A minibinder against elongation factor Ts

The site on elongation factor Ts from an Actinomycetes bacterium poses a mixed chemical problem: a strand edge offers backbone hydrogen bonds, while nonpolar side chains nearby lie among acidic and basic ones. A 65-residue minibinder is edited against it, and each mutant is compared with the running best. All structures and outcomes are computed, with no affinity measurement behind them.

Target sequence: MIDGYSHPPANKLGVLVQVRGGSDEIARKLAMHIAASPATRWIGREDVPEDVVTAEREIYTNSDEVQSKPEQAREKIVEGMLNKRFFAEQVLVDQPWIHETSKSVGEVLGEQGAEVLEFERLQLG

Starting binder: RRLVAEALSSEDAEEILKEFGEAAIEAVKRMFERHEDAEEGVEVYGLFIRSDGKTAFRRFRYEDQ

Folding the sequences together gives this model.
Amino acid sequence: MIDGYSHPPANKLGVLVQVRGGSDEIARKLAMHIAASPATRWIGREDVPEDVVTAEREIYTNSDEVQSKPEQAREKIVEGMLNKRFFAEQVLVDQPWIHETSKSVGEVLGEQGAEVLEFERLQLG
Amino acid sequence: RRLVAEALSSEDAEEILKEFGEAAIEAVKRMFERHEDAEEGVEVYGLFIRSDGKTAFRRFRYEDQ
Repeated sequence: MIDGYSHPPANKLGVLVQVRGGSDEIARKLAMHIAASPATRWIGREDVPEDVVTAEREIYTNSDEVQSKPEQAREKIVEGMLNKRFFAEQVLVDQPWIHETSKSVGEVLGEQGAEVLEFERLQLG
Repeated sequence: RRLVAEALSSEDAEEILKEFGEAAIEAVKRMFERHEDAEEGVEVYGLFIRSDGKTAFRRFRYEDQ
């Protein structure tokens, strides 16, 4: 938005989750987590298309940050960037759990016997 | 059959759910269609949040007609 009178952000957010196992309470907390995590796009790493991962890796590889490093170190640095900047941000089970950030979402769901099958955000204005 | 949203909290504001209306219903229907063969123990939930922070939390199911 460029003008001096921007529209407010959408004022209503819905989160839908389909969950196997767990409890109503863990499902509520999961939905709250997803609501607070707008970057979430996939449930697990296996759900990320290979071409998306390849494109992201290429971006990091070609960045000034990586290109300034010795060639022999670049691959490991790129993998670390991929894990921290892509997977931990956009893959649900890799995200820090907002209700206890020392644990990942995957760790919490596993402890509660819960599995996420699907999620969706609804943003309404 | 008919899709229903079961309230899981007495604090839910019915008005919040109505504001999401058709969009919420269609999204839930898509989830059920994608997982029609889901095993027992699979539930669909919705958390609906208004800009003032009030929420509604629901469990969805189909009801026979």

Residues belong to the binder unless marked as the target's.

(1) Met31Ile/Glu39Ala/Gly41Glu/Glu43Pro. Helical Met31 touches target Leu16 and Glu118 through Glu120. In the loop, Glu39 has no steady partner, while Gly41 and Glu43 form backbone bonds with target Gly21 and Val19. Predicted affinity rises, and this becomes the running best. Ile31 contacts target Leu16, Gln18 and Glu118, and Pro43 keeps its bond, though Glu41 does not. Proline may stiffen the loop, but no edit is isolated.

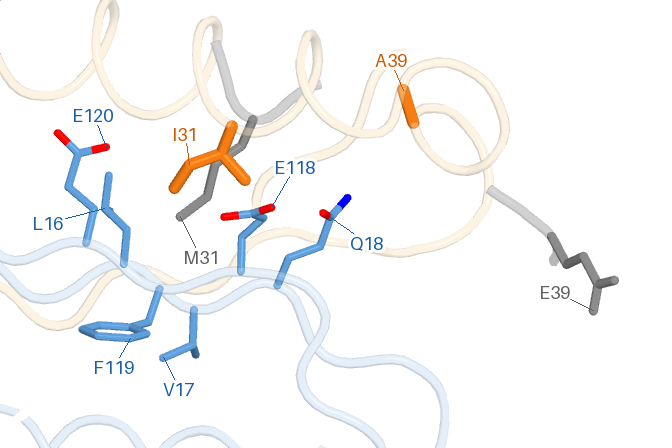
Met31Ile/Glu39Ala near target Leu16, Gln18 and Glu118, with old side chains gray, new ones orange and target residues blue. Only one of the repeated predictions is pictured each time, with dashes for its possible hydrogen bonds; a bond that most other predictions lack is treated as absent in the text.

(2) Pro43Thr/Tyr45His/Ile49Asp. These residues form backbone bonds with target Val19, Val17 and Leu13, respectively; Tyr45, on the pairing strand, also covers target Val17, Val19, Asp24 and Ala27. The predicted effect is strongly negative. The backbone bonds survive, but His45 loses side-chain contact with both valines, and Asp49 puts a charge against target Leu13. Either could be costly.

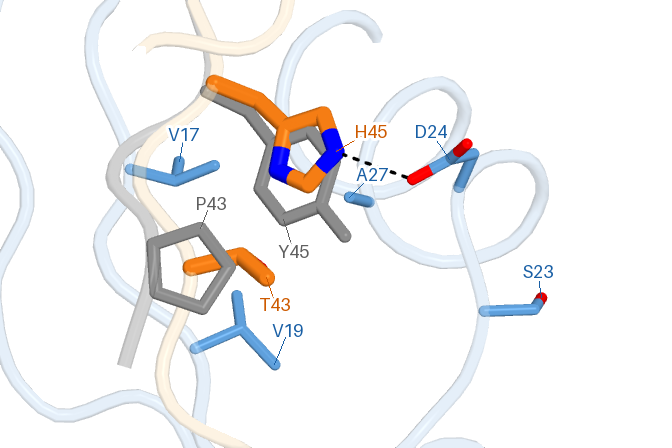
Tyr45His/Pro43Thr near target Val17, Val19 and Asp24.

(3) Ile31Asn/Tyr45Gln/Phe57Ser. Ile31 touches target Leu16, Tyr45 the same valines, and Phe57, on the third strand, target Ala27 and Arg28. Predicted affinity falls sharply. Asn31 and Gln45 find hydrogen bonds to target Glu120 and Asp24, while Ser57 only grazes target Arg28. Polar contacts apparently cannot replace the lost nonpolar burial.

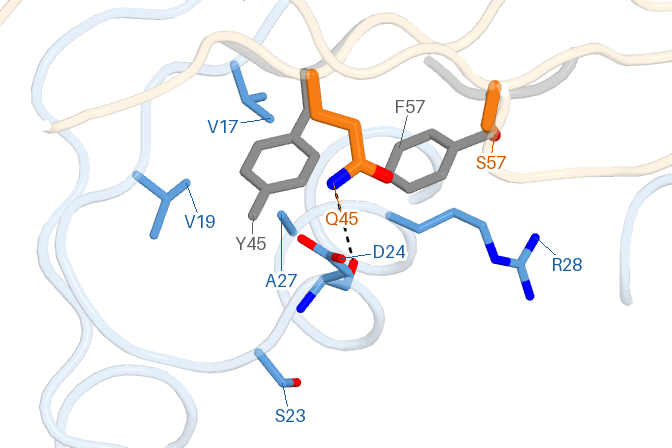
Tyr45Gln/Phe57Ser near target Val17, Ala27 and Arg28.

(4) Ala5Ser/Val42Ser/Ser51Pro. Ala5 has no regular contact; in the loops, Val42 meets target Gln18 through Arg20 and Leu117, and Ser51 brushes target Ala10 and Lys12. The predicted effect is positive, and all three edits are kept. Ser42 gives up some contact, but Pro51 settles against target Ala10, Asn11 and Lys12, a possible source of the gain.

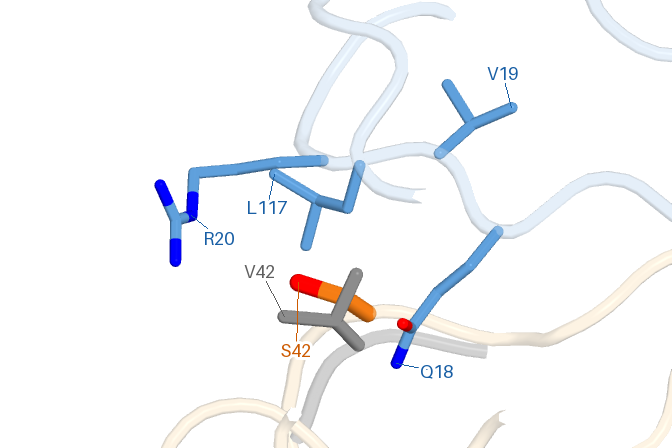
Val42Ser near target Gln18, Arg20 and Leu117.

(5) Arg30Tyr/Glu41Gln. Helical Arg30 forms a salt bridge with target Glu120, and Glu41 skims target Arg20. Predicted affinity holds level, and the running best stands. Neither replacement engages the target steadily, so this bridge seems dispensable.

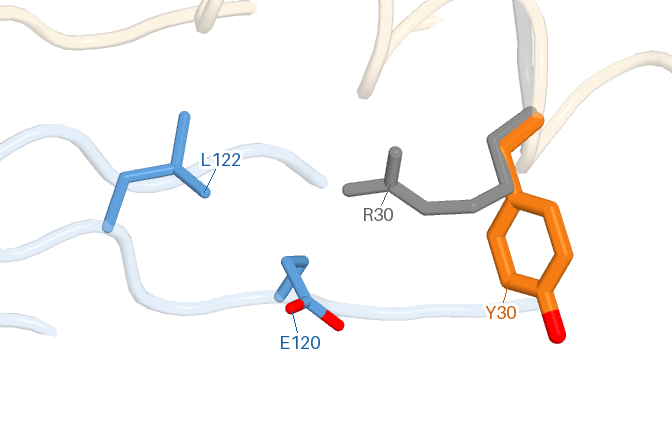
Arg30Tyr near target Glu120 and Leu122.

(6) Arg30Pro/Glu41Asp/Ile49Leu. Arg30 and Glu41 start as above, and Ile49 touches target Pro9 beside its backbone bond. The predicted effect is negative. Leu49 retains both interactions, and Asp41 stays peripheral. Since mutant 5 tolerates losing the bridge, proline's disruption of the helix is the likelier cause.

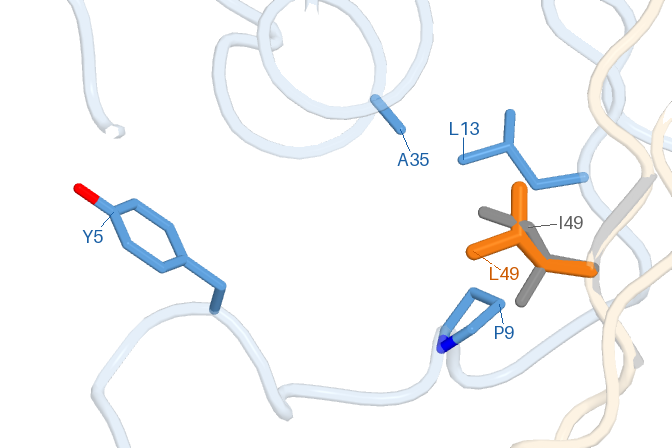
Ile49Leu near target Pro9 and Leu13.

(7) Ser42Gly/Ile49Phe/Pro51Gly. Ser42 rests against target Gln18 and Arg20, Ile49 against target Pro9, and Pro51 against target Ala10 through Lys12. There is no clear predicted change, and nothing is kept. Both glycines shed contacts, while Phe49 reaches target Leu13 and Ala35, perhaps compensating.

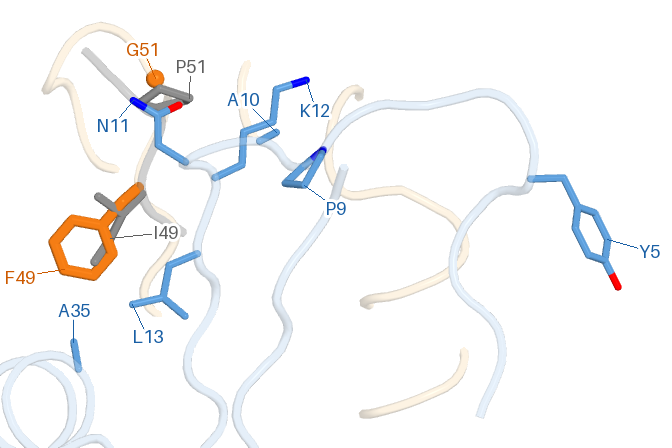
Ile49Phe/Pro51Gly near target Asn11, Leu13 and Ala35.

(8) Glu19Arg/Arg30His/Tyr45Glu/Arg59Leu. Glu19 has a backbone hydrogen bond to target Lys12, Arg30 pairs with target Glu120, and Tyr45 and Arg59 both engage target Asp24. Predicted affinity falls steeply. No reliable complex emerges, so the new contacts are unknown. Charge repulsion is plausible, with Arg19 near the lysine and Glu45 near the aspartate.

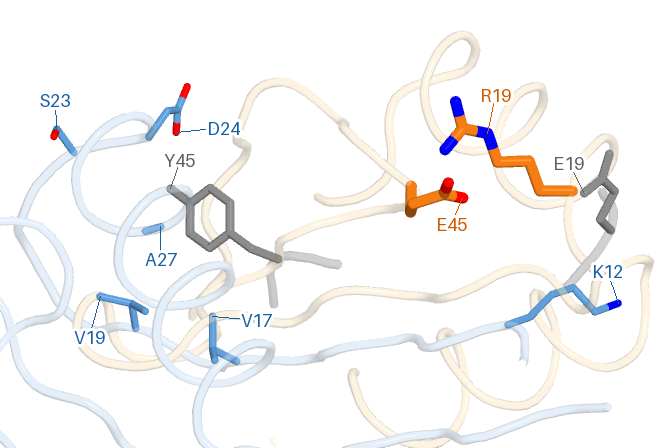
Tyr45Glu/Glu19Arg overlaid on the running best's pose, near target Lys12 and Asp24.

(9) Glu41Lys/Ile49Arg. Glu41 lies loosely by target Arg20, and Ile49 meets target Pro9 and Leu13. The predicted effect is neutral, leaving the running best in place. Lys41 has no steady partner, and Arg49 keeps only the backbone bond, suggesting that isoleucine is not essential here.

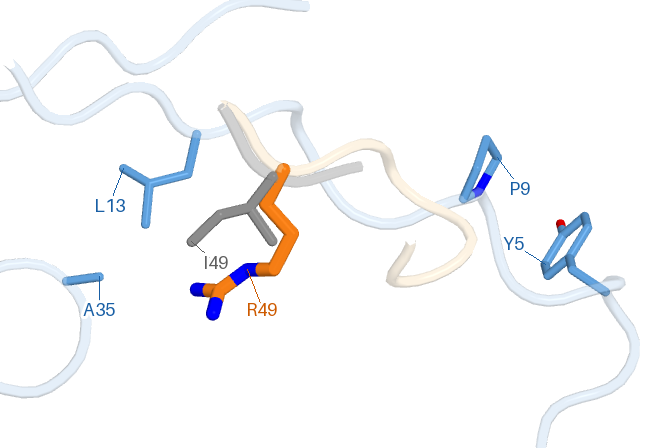
Ile49Arg near target Pro9 and Leu13.

(10) Ala24Ser/Ala27Ser/Arg30Pro/Phe32Met. Along the second helix, Ala27 contacts target Leu122 and Arg30 target Glu120, while Ala24 and Phe32 graze target Leu16 and Gln18, respectively. A large fall in predicted affinity follows. The binder cannot be placed with confidence; proline and two serines may together destabilize the helix.

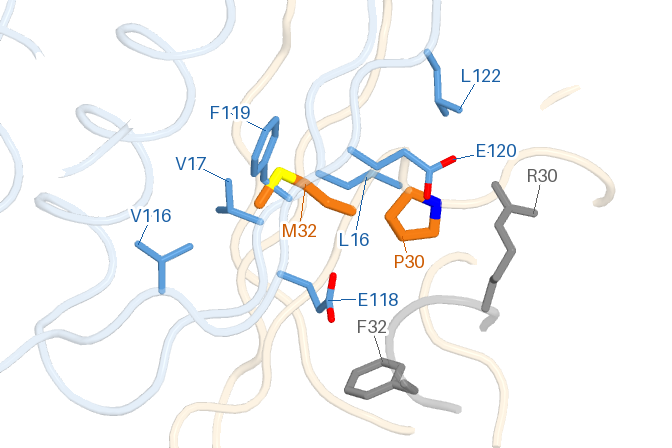
Phe32Met/Arg30Pro overlaid on the running best's pose, near target Leu16 and Glu120.

(11) Leu8Met/Phe48Gln. Loop residue Leu8 touches target Asp24, and Phe48, on the pairing strand, covers target Leu16. Predicted affinity falls. Met8 keeps its contact, but Gln48 shifts to target Leu124, and Phe20 loses target Lys12 and Leu13. The polar amide probably loosens a nonpolar cluster.

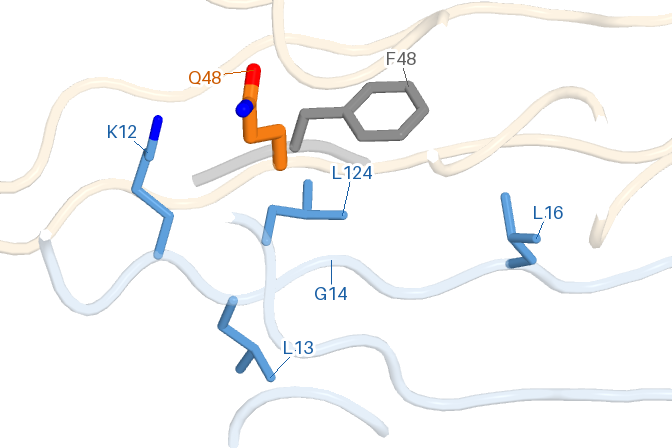
Phe48Gln near target Leu16 and Leu124.

(12) Ala27Phe/Pro43Arg. Ala27 sits against target Leu122, and Pro43 bonds to target Val19. The predicted effect is negative. Phe27 instead meets target Leu16 and Glu120, and Arg43 adds a hydrogen bond to the backbone of target Gly21. The bulky ring may displace the helix, since Ala23 loses target Leu124.

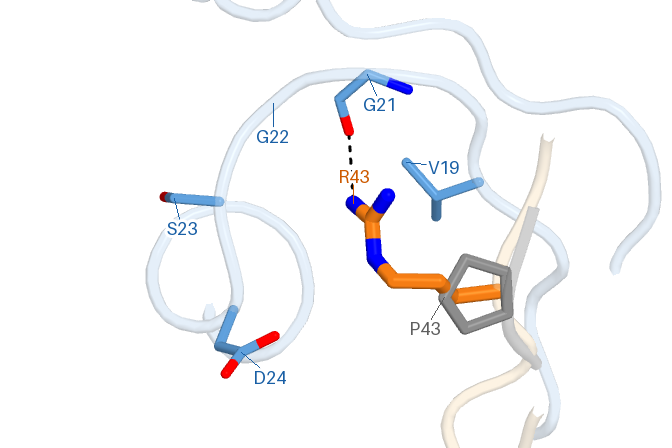
Pro43Arg near target Val19 and Gly21.

(13) Pro43Ile/Phe57Leu. Pro43 bonds to target Val19, and Phe57 lies across target Ala27 and Arg28. Predicted affinity is essentially unchanged, so neither edit is carried forward. Ile43 preserves the bond and Leu57 still meets the arginine, so neither ring appears necessary.

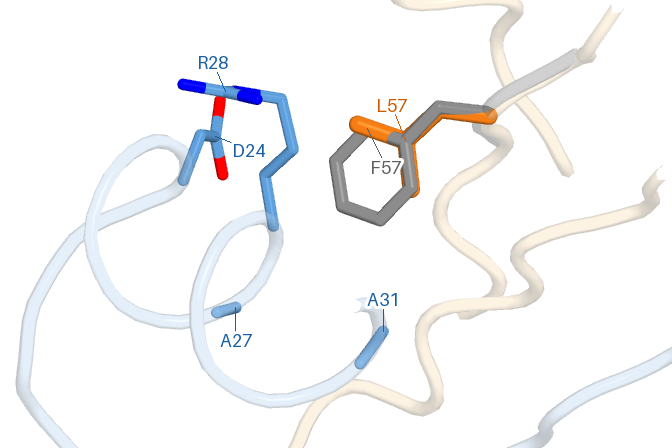
Phe57Leu near target Ala27 and Arg28.

(14) Phe20Asn/Ala39Asn/Val44Tyr/Phe48Val. Phe20, in the first helix, covers target Lys12, Leu13 and Leu124; Ala39 brushes target Gln18, Val44 rests on it, and Phe48 meets target Leu16. The predicted effect is severely negative. With no trustworthy binding geometry, the loss of both phenylalanines is only a suspected cause.

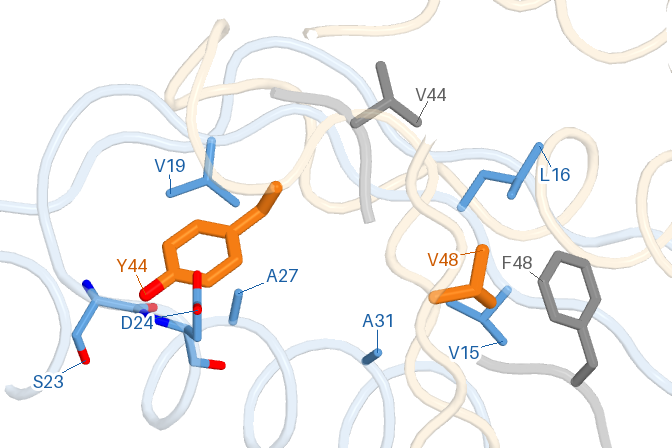
Val44Tyr/Phe48Val overlaid on the running best's pose, near target Val15, Leu16 and Val19.

(15) Ala23Pro/Arg58His. Ala23, early in the second helix, touches target Leu124; Arg58 makes no lasting contact. Predicted affinity rises, giving a new running best. Pro23 keeps the same partner, and Ile49 gains side-chain contact with target Leu13. The contacts explain little, although helices accept proline more readily at their start.

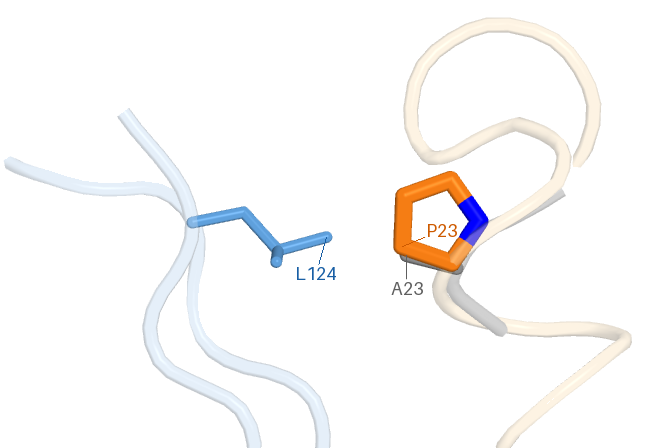
Ala23Pro near target Leu124.

(16) Ala38Val/Val44Pro/Tyr45Ala/Arg59Lys. Ala38 grazes target Gln18, Val44 rests on it, Tyr45 spans target Val17, Val19, Asp24 and Ala27, and Arg59 pairs with that aspartate. The predicted effect is negative. Lys59 keeps the salt bridge and Val38 changes little, but Ala45 retains only its backbone bond and Pro44 makes faint contact. Weaker packing along the strand is the probable cost.

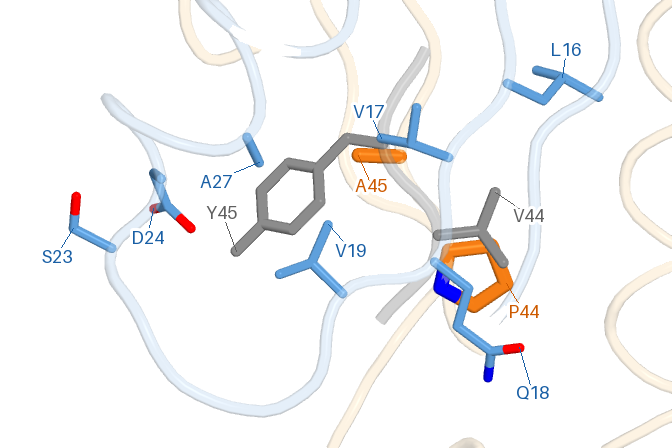
Tyr45Ala/Val44Pro near target Val17, Gln18 and Asp24.

(17) Leu8Met/Phe20Lys/Arg34Glu. Leu8 meets target Asp24 and Arg28, Phe20 covers target Lys12, Leu13 and Leu124, and helical Arg34 bridges target Glu118 and Glu120. Predicted affinity falls markedly. Met8 retains only the aspartate, Lys20 approaches target Lys12, and Glu34 approaches target Glu118. Like charges probably compound the loss of the ring and bridges.

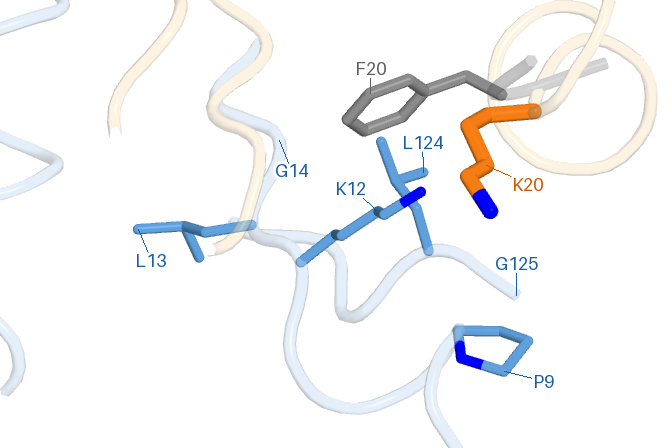
Phe20Lys near target Lys12, Leu13 and Leu124.

(18) Phe20Leu/His35Ala/Pro43Met. Phe20 and Pro43 start as above, while loop residue His35 contacts and hydrogen-bonds to target Leu117 and Glu118. The predicted effect is strongly negative. Met43 keeps its bond, but Leu20 misses target Leu13 and Ala35 loses both partners. Either smaller side chain could be responsible.

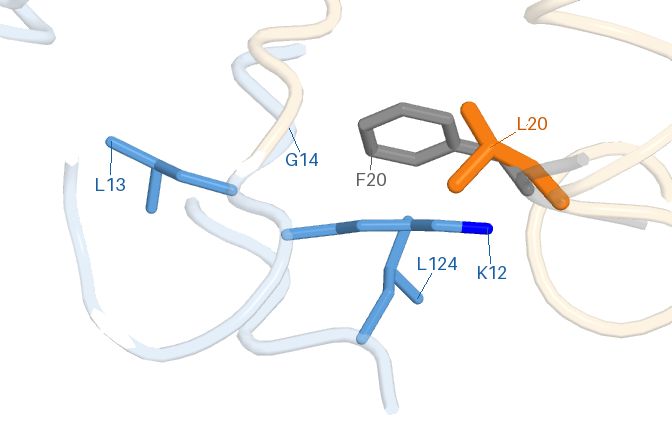
Phe20Leu near target Lys12, Leu13 and Leu124.

The overall best is mutant 15, which carries the edits of mutants 1 and 4 along with its own. Its modelled interface is confident, and its predicted affinity is far above the starting binder's.

Final binder: RRLVSEALSSEDAEEILKEFGEPAIEAVKRIFERHEDAAEESPVYGLFIRPDGKTAFHRFRYEDQ

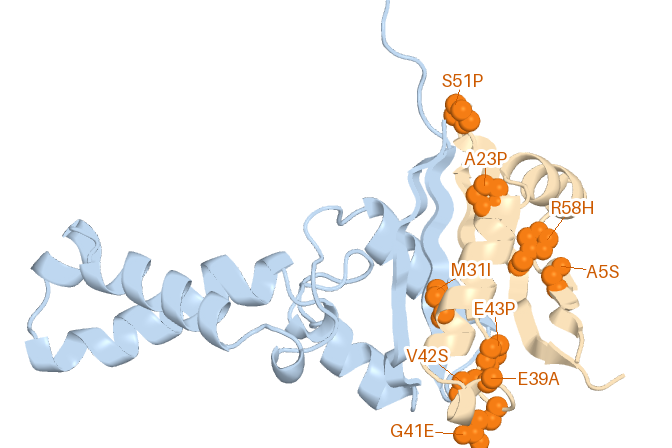
The final complex, with the target pale blue, the binder pale orange and side chains that differ from the start as orange spheres.

The predictions favor a binder whose residues 43, 45, 47 and 49 pair through their backbones with target Val19, Val17, Val15 and Leu13. Around this pairing they favor large, largely nonpolar side chains: Tyr45 over the target's valines and Asp24, Phe48 and Ile31 on target Leu16, and Phe20 by target Leu13 and Leu124. Leu47 meets target Ala31 and Met32 but is never varied. Arg34 and His35 suit the region around target Glu118, as Arg59 suits target Asp24. Position 27 appears to need a small residue, whereas 41, 43 and 49 allow some variety and 57 accepts leucine.

Because edits always come in groups, these preferences are inferences. The predictions argue against shrinking the aromatic residues at 20, 45 and 48 or making them more polar, placing like charges near target Lys12, Asp24 or Glu118, and putting proline within the body of the second helix.